Q: What surface does this 86-residue minibinder cover on its target, a BppU N-terminal domain-containing protein?

Target sequence: MTVTASKKIIYAGDDLILNLVWKSGTRKEPGTPINITGYTFVATIVRSGAIVVSGTVTLVEAEGKIKVAFSETQTQNLSGSYEVRLRVTDTLGDTSMFMVMPLEVKV

Starting binder: QQQQQRRQEYQLMREDLREQYQELLQQEEYSPEQRQQLRQQYQQELQELREAYRRRAAPKPQYIEITFSNSKNGKKSSQKATLIPQ

A model of the two together, with the target as the first chain:
């Protein structure tokens, strides 16, 4: 199951930072952070199924924290509609789509 | 007791899913076509959750908190989104 994040708008040349915290429980009855030790994540900006840029991913594994960053130079030549995709590979080597966020880049 | 807990978790996940999509659909930046795709995605995910519950394979509830920012905009936004592992 993939999380659909709300659409975001940036201008070309803006950096883009996403801080995610993966938790057990529900929004109304929050649990604790998931320990993501051994998990790997790949972040990309995609258009029409093609990877346009790859982002930097930083983890705080014991706290379930995933930071995704795209630099100003990575967004500088973008325009129009894209998707930010975050793929996860678990400790068994199974890869799935973790998050999709529509991205509109204005010039 | 286990049956009752599973039913409660299922009900909470349904509520989270509904609220998540209500928040997405209230955004003005989506085109009518994108809004229709979101409604279809919601119905599909709800059906998948219902089927998992019927098979007694309902997952434990999980979610992510997402904070978006950039240095030039100065704006931050945050979202909580339900994650239902398969």
């Amino acid at each position: 199951m993939t999380v659909t994040a709300s659409k975001k708008i940036i201008y070309a040349g803006d950096d883009l930072i996403l801080n995610l915290v993966w938790k057990s429980g529900t929004r109304k009855e929050p649990g604790t952070p998931i320990n993501i030790t051994g998990y790997t994540f790949v972040a990309t900006i995609v258009r029409s199924g093609a990877i346009v840029v790859s982002g930097t991913v930083t983890l705080v594994e014991a706290e379930g924290k995933i930071k995704v960053a795209f630099s100003e130079t990575q967004t500088q030549n973008l325009s129009g509609s894209y998707e930010v995709r975050l793929r996860v590979t678990d400790t068994l080597g199974d890869t799935s789509m973790f998050m999709v966020m529509p991205l509109e880049v204005k010039v | 007791q286990q049956q009752q807990q599973r039913r409660q978790e299922y009900q909470l996940m349904r509520e989270d899913l509904r609220e998540q999509y209500q928040e997405l659909l209230q955004q003005e930046e989506y085109s009518p076509e994108q809004r229709q795709q979101l409604r279809q995605q919601y119905q599909q995910e709800l059906q998948e959750l219902r089927e998992a519950y019927r098979r007694r394979a309902a997952p434990k509830p999980q979610y992510i908190e997402i904070t978006f920012s950039n240095s030039k905009n100065g704006k931050k936004s945050s979202q909580k989104a339900t994650l239902i592992p398969q």

A: Mainly the strands and loops of the target's first thirty residues. The binder has two helices and two strands, and its first strand pairs with the target's backbone from I17 to K23. All structures and binding outcomes here are computed estimates, and none has been measured.

Q: If the binder carried Q34->E, would its binding get stronger?

A: Yes, it is predicted to. Q34, in the binder's second helix, only grazes target K7, whereas glutamate forms a salt bridge with it. Adding a complementary charge at nearly the same size probably explains the gain. The change enters the working design.

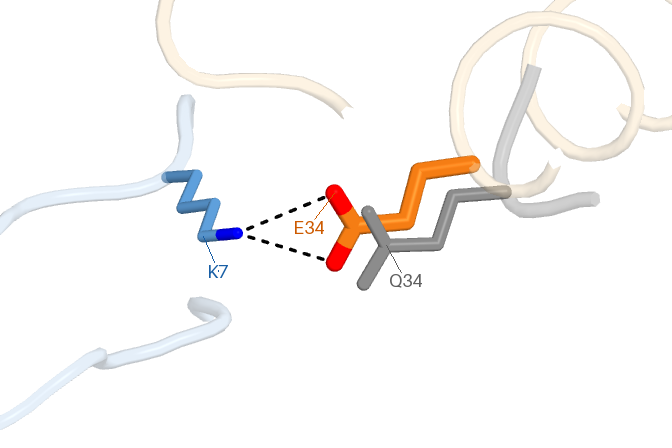
Q34->E beside target K7, with the old side chain gray, the new one orange and target residues blue. In every panel, a dashed line is a polar contact in that particular model; some don't hold up in repeat predictions, and the text doesn't count them.

Q: What verdict would you give D16->E, Q41->F, I64->A and Q79->I together?

A: Very unfavourable; predicted binding drops sharply. Binder D16, Q41 and Q79 normally hydrogen-bond to target R27, T4 and S6, while I64 rests against target L20, W22 and F98. The variant cannot be placed reliably, and no single change can be blamed.

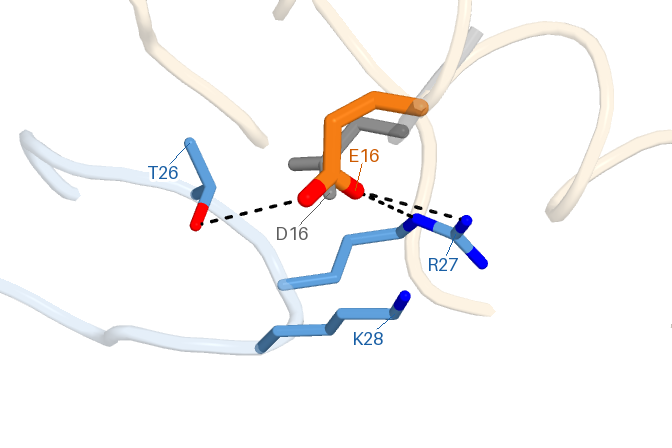
D16->E near target T26, R27 and K28.

Q: Does combining E15->F, L24->V, E65->S and Q79->H impair binding?

A: Yes, severely in the prediction, and the binding geometry becomes uncertain. The set removes the binder charges that pair E15 with target K28 and E65 with target K23. That may contribute, though the four changes are not separated.

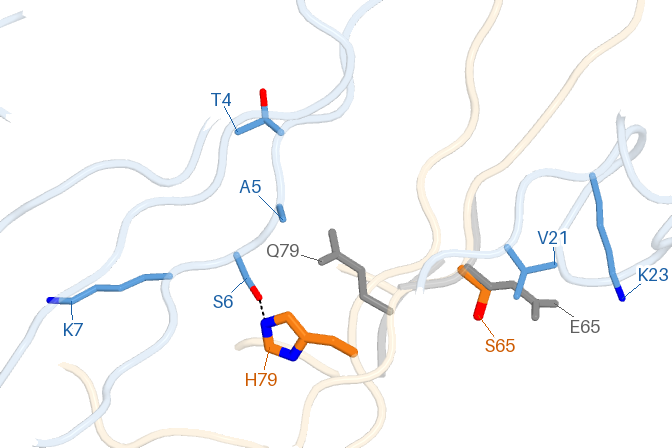
E65->S and Q79->H with target T4 to K7, V21 and K23.

Q: True or false: K72->Y would boost affinity.

A: False; expected affinity falls steeply. The binder's loop residue K72 hydrogen-bonds to the backbone of target G13 and lies against target E72. A flexible, positive side chain may suit this acidic neighbourhood better than a ring, but there is no dependable structure of the variant to confirm it.

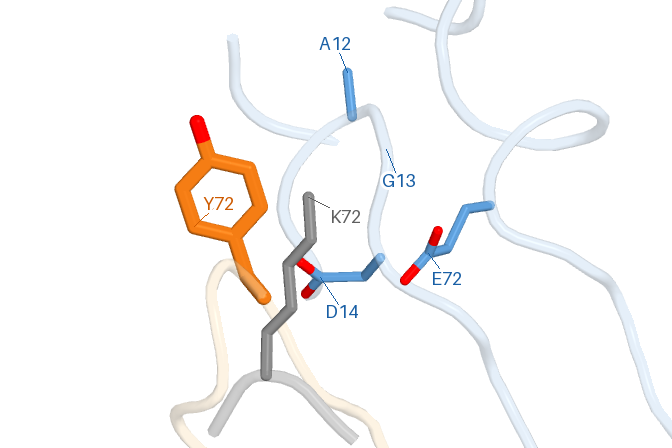
K72->Y near target A12, G13, D14 and E72.

Q: How would you characterise the outcome of N70->Q?

A: Greatly impaired binding, as modelled. N70, in the same binder loop, sits against target D15. One extra methylene may be too much for that spot, although the glutamine's position is unresolved.

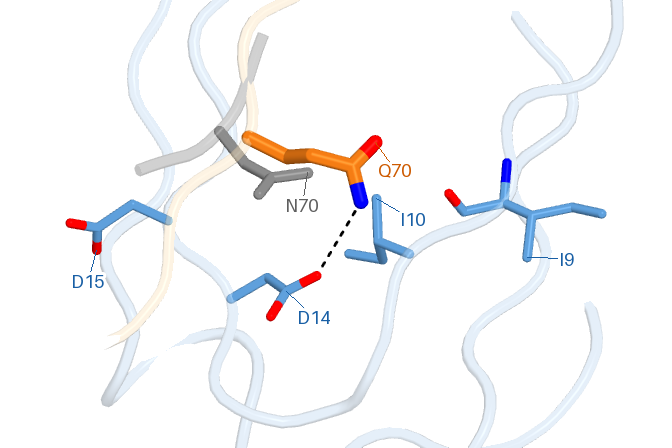
N70->Q near target I9, I10, D14 and D15.

Q: How do N70->L, K72->L, Q79->F and K80->M change binding?

A: They erode predicted binding badly, leaving no trustworthy docked arrangement. Four polar binder side chains turn hydrophobic, giving up the groups that hydrogen-bond to the target backbone at G13, T4 and S6. Those losses plausibly contribute.

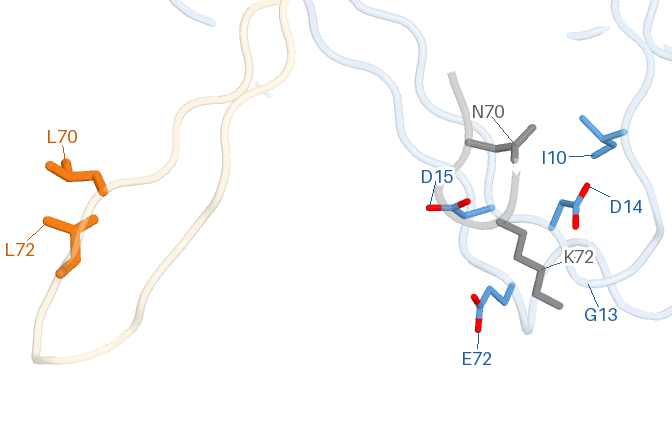
N70->L and K72->L, laid onto the earlier design's pose, near target G13, D14, D15 and E72.

Q: Would binding get stronger with E65->Y?

A: No, it is expected to weaken greatly. E65, on the binder's first strand, pairs its backbone with target V21 and forms a salt bridge with target K23. The new contacts are uncertain, but losing the negative charge is a likely cause.

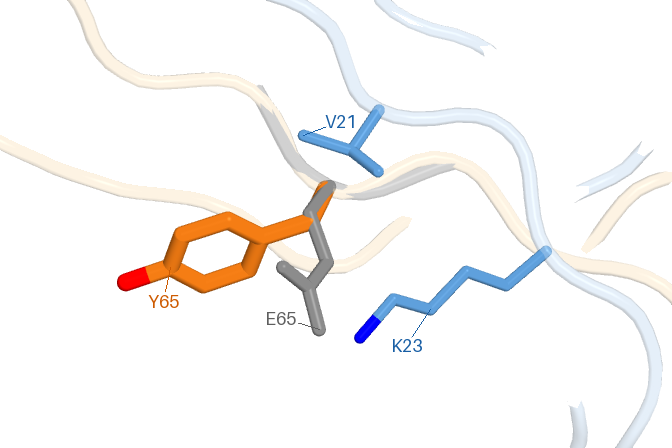
E65->Y beside target V21 and K23.

Q: What is the verdict on E23->D?

A: Unfavourable; computed binding goes down. This first-helix position keeps its salt bridge to target R27. Elsewhere, binder E28 gains one with target K8, but binder L12 loses target T26, and binder E29 loses contacts with target K7 and I9. The shorter acid may shift the binder to reach its partner.

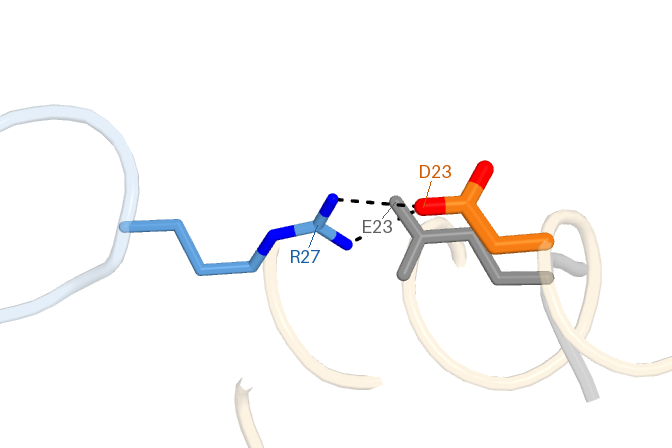
E23->D beside target R27.

Q: Does L12->I impair binding?

A: Yes, modelled binding is impaired. Leucine on the binder's first helix nestles against target T26 and E29, while isoleucine makes no lasting contact. Binder E15 also loses its salt bridge to target K28, though binder D16 gains one with target R27. Branching closer to the backbone seems to fit less well.

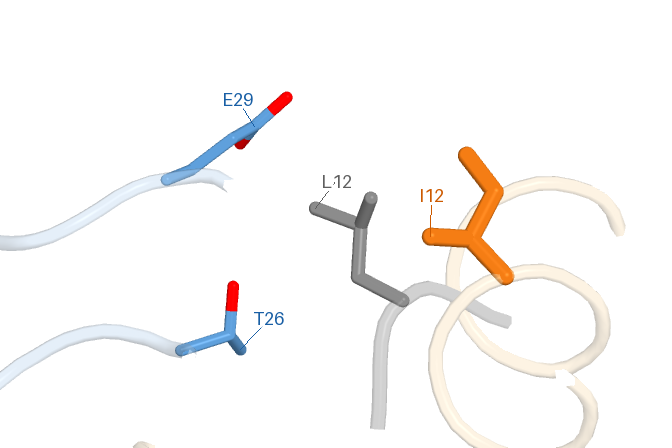
L12->I near target T26 and E29.

Q: True or false: Q8->R would raise affinity.

A: True, predicted affinity goes up. Q8, in the binder's first helix, has no stable partner, but arginine forms a salt bridge with target E29, presumably helped by its length and positive charge. Binder E19 also switches its salt bridge from target K28 to R27. The working design now carries R8 and E34.

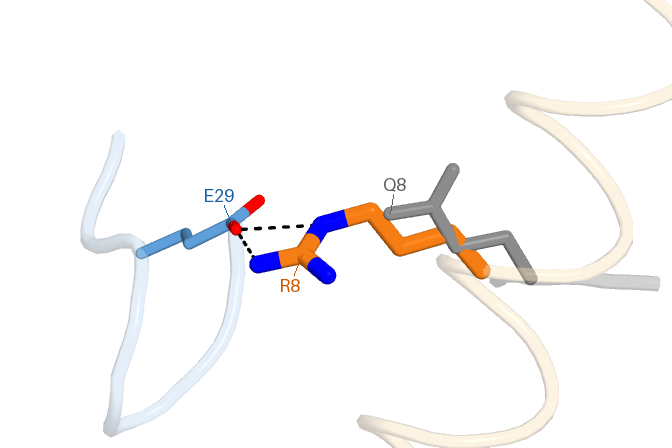
Q8->R beside target E29.

Q: Characterise the outcome of Y63->T.

A: Impaired binding is predicted. The tyrosine, on the binder's first strand, spreads across target K23 to T26 and P30. Threonine keeps the backbone pairing and adds hydrogen bonds to the target backbone from G25 to R27, but binder R8 and L12 lose their hold on target E29. The new bonds apparently cannot replace the broad ring.

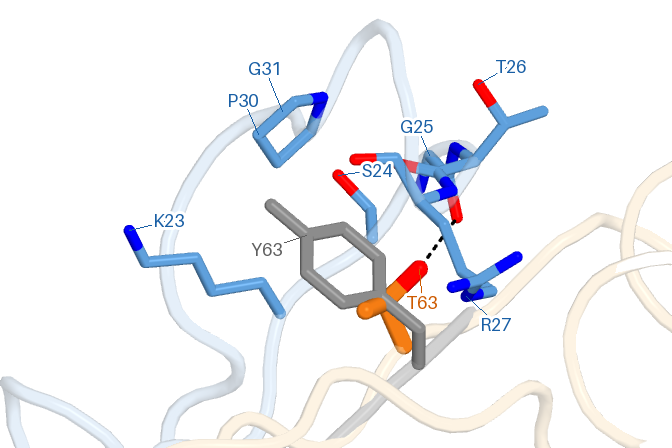
Y63->T with target K23 to R27, P30 and G31.

Q: Briefly, what do L24->M, E34->M, E65->Y and F68->Y do to binding?

A: They erode it heavily in the model. The salt bridges from binder E34 and E65 to target K7 and K23 disappear, and M24 only brushes target S6. Binder Y68 keeps target K8 and L18 but loses I10 and L16, perhaps because its hydroxyl suits that hydrophobic patch poorly. E65->Y is damaging alone, so the others' share is unclear.

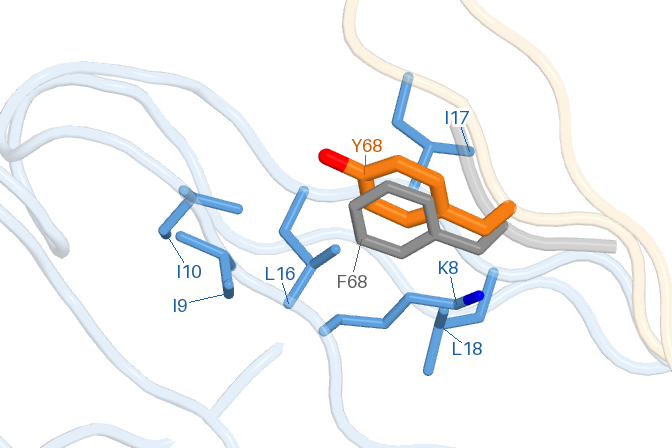
F68->Y among target K8 to I10 and L16 to L18.

Q: If the binder carried Q62->N, would it bind more strongly?

A: No, predicted binding stays about the same. Either amide on the binder's first strand hydrogen-bonds to target W22, which may explain the tolerance. A backbone bond to target G25 appears, while binder K72 loses its bond to target G13. The working design keeps Q62.

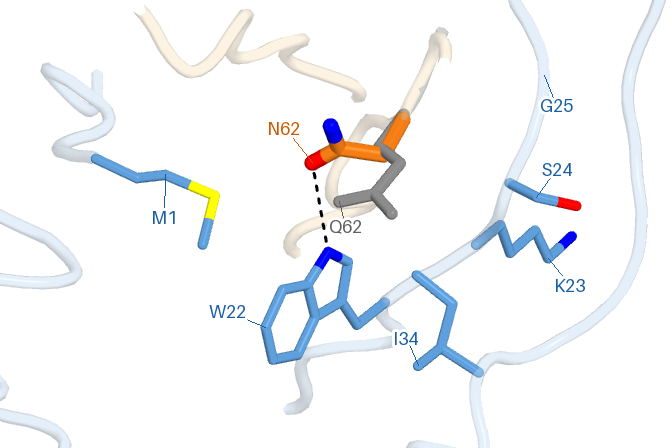
Q62->N near target M1, W22 to G25 and I34.

Q: What verdict goes to E9->D, Q27->E, I64->A and T82->V?

A: Favourable; computed binding goes up, although their own contacts do not explain why. Binder position 9 remains without a steady partner, 27 and 82 still only skim the target, and A64 gives up isoleucine's packing against target L20, W22 and F98. Elsewhere, binder Q20, Y21 and E45 gain hydrogen bonds to target T4, suggesting that the binder settles differently. All four changes join the working design, with none singled out for credit.

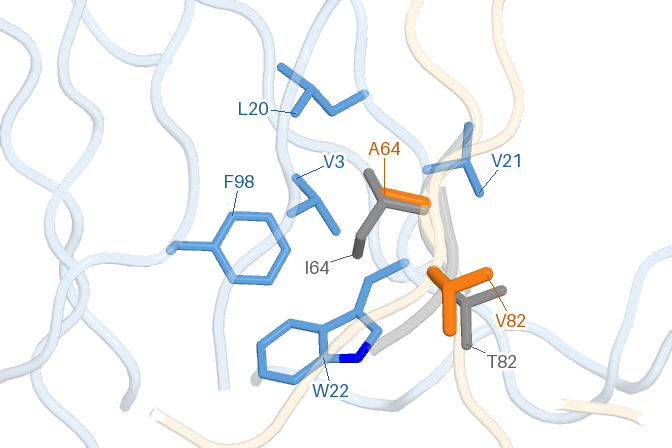
I64->A and T82->V near target V3, L20, V21, W22 and F98.

Q: Does a step with Y30->D, E65->L, S71->H and I84->S impair binding?

A: Yes, the predicted loss is large. Binder D30 lacks the tyrosine's contacts with target K7, and L65 keeps its backbone pairing but loses the salt bridge to target K23. Binder H71 adds packing against target D15 and I17, and S84 adds a hydrogen bond to target T2, evidently without compensating.

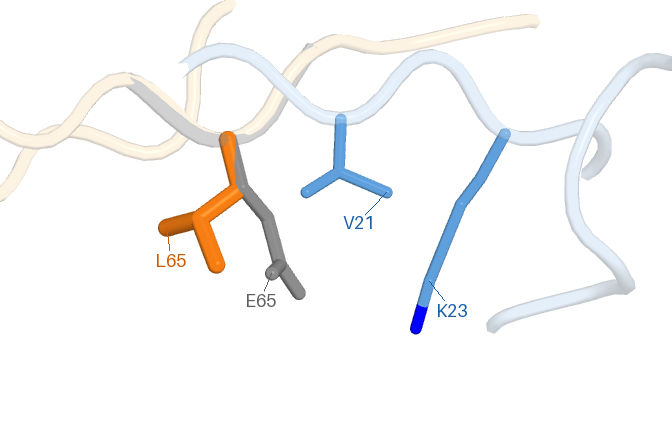
E65->L beside target V21 and K23.

Q: True or false: Q79->L would boost affinity.

A: False; modelled affinity goes down. Leucine on the binder's second strand still touches target A5, but cannot make glutamine's hydrogen bonds to the backbone of target T4 and S6. Binder Q20 and Y21 also let go of target T4. This points to the amide as the useful feature.

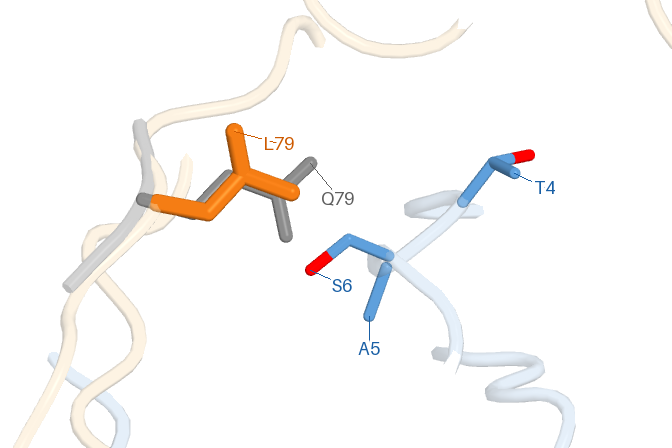
Q79->L beside target T4, A5 and S6.

Q: How would you characterise E34->L, E45->D, Q79->N and I84->R together?

A: Much weaker predicted binding. Binder L34 loses the salt bridge to target K7, and R84 loses the backbone pairing with target T2. Binder D45 and N79 retain their chemistry but lose their hydrogen bonds to target T4, possibly for lack of reach. Which loss matters most is unknown.

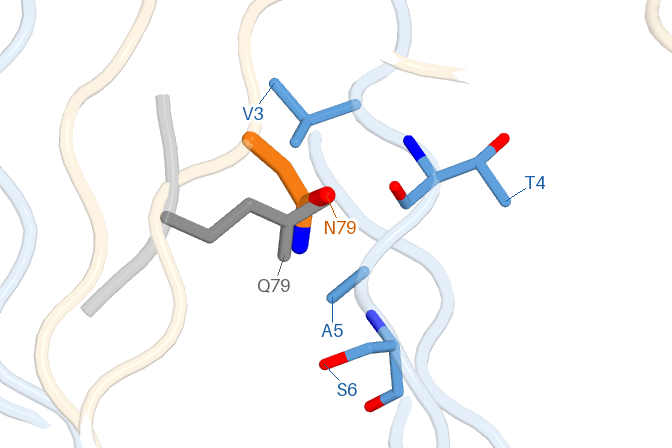
Q79->N beside target V3, T4, A5 and S6.

Q: In short, how does K80->Y change binding?

A: It erodes expected binding. Both side chains lean on target R27 from the binder's second strand, so the local contact offers little explanation. Despite some gains elsewhere, binder Q20, Y21 and E29 lose hydrogen bonds to target T4 and K7, hinting at an indirect effect.

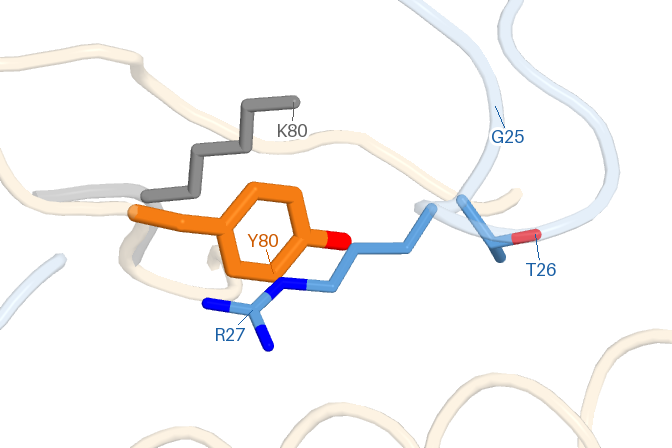
K80->Y near target G25, T26 and R27.

Q: Would I84->K make binding stronger?

A: No, it is predicted to weaken. This binder loop position keeps its backbone bond to target T2 and even adds packing there. However, binder Y21 and E45 lose target T4, and binder P59 loses target M1, which may outweigh the local gain.

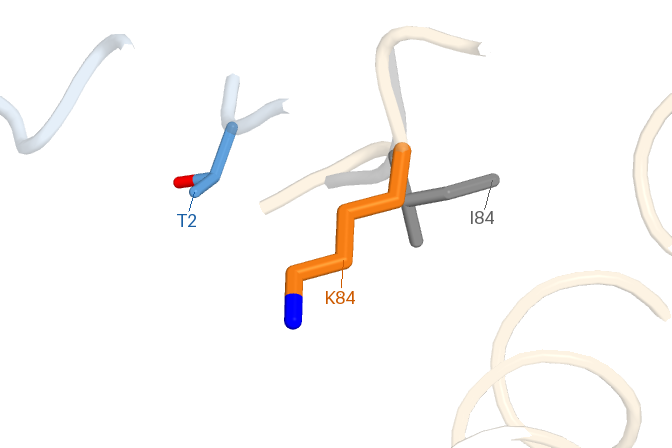
I84->K beside target T2.

Q: Which design comes out best overall?

A: The working design with Q8->R, E9->D, Q27->E, Q34->E, I64->A and T82->V. Its predicted binding is far better than the starting binder's, and its interface is modelled with confidence.

Final binder: QQQQQRRRDYQLMREDLREQYQELLQEEEYSPEERQQLRQQYQQELQELREAYRRRAAPKPQYAEITFSNSKNGKKSSQKAVLIPQ

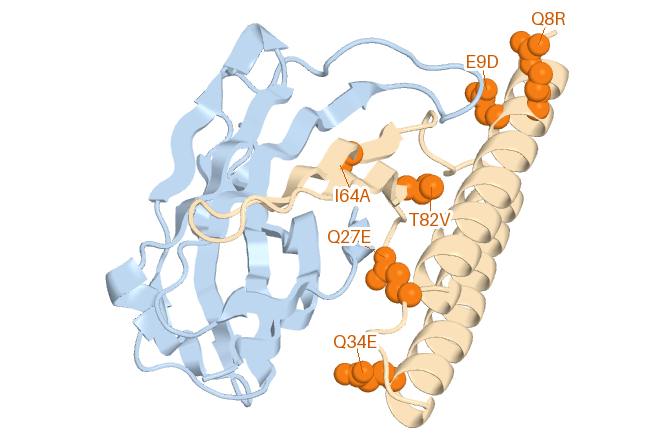
The whole final complex, with the target pale blue, the binder pale orange and side chains that differ from the start as orange spheres.

Q: So what does this target want from a binder?

A: The predictions favour a strand paired along target I17 to K23, with binder I66, F68 and L83 covering hydrophobic patches and binder Y63 and L12 lying against the loop around target T26. They favour complementary charges around that core: binder E34 for target K7, E65 for target K23, and the longer acid, E23, for target R27. Binder R8 helps when introduced, though its salt bridge to target E29 is not among the final contacts.

They also favour hydrogen bonds around target T4, from binder Q79, Q20, Y21 and E45, and keeping binder N70 and K72 by the target's acidic D14 and D15. A large side chain at binder position 64 appears dispensable, at least alongside its accompanying changes. The predictions argue against swapping polar anchors for hydrophobic or aromatic residues, and against assuming that a similar side chain is safe, since L12->I, E23->D and N70->Q each lower computed binding.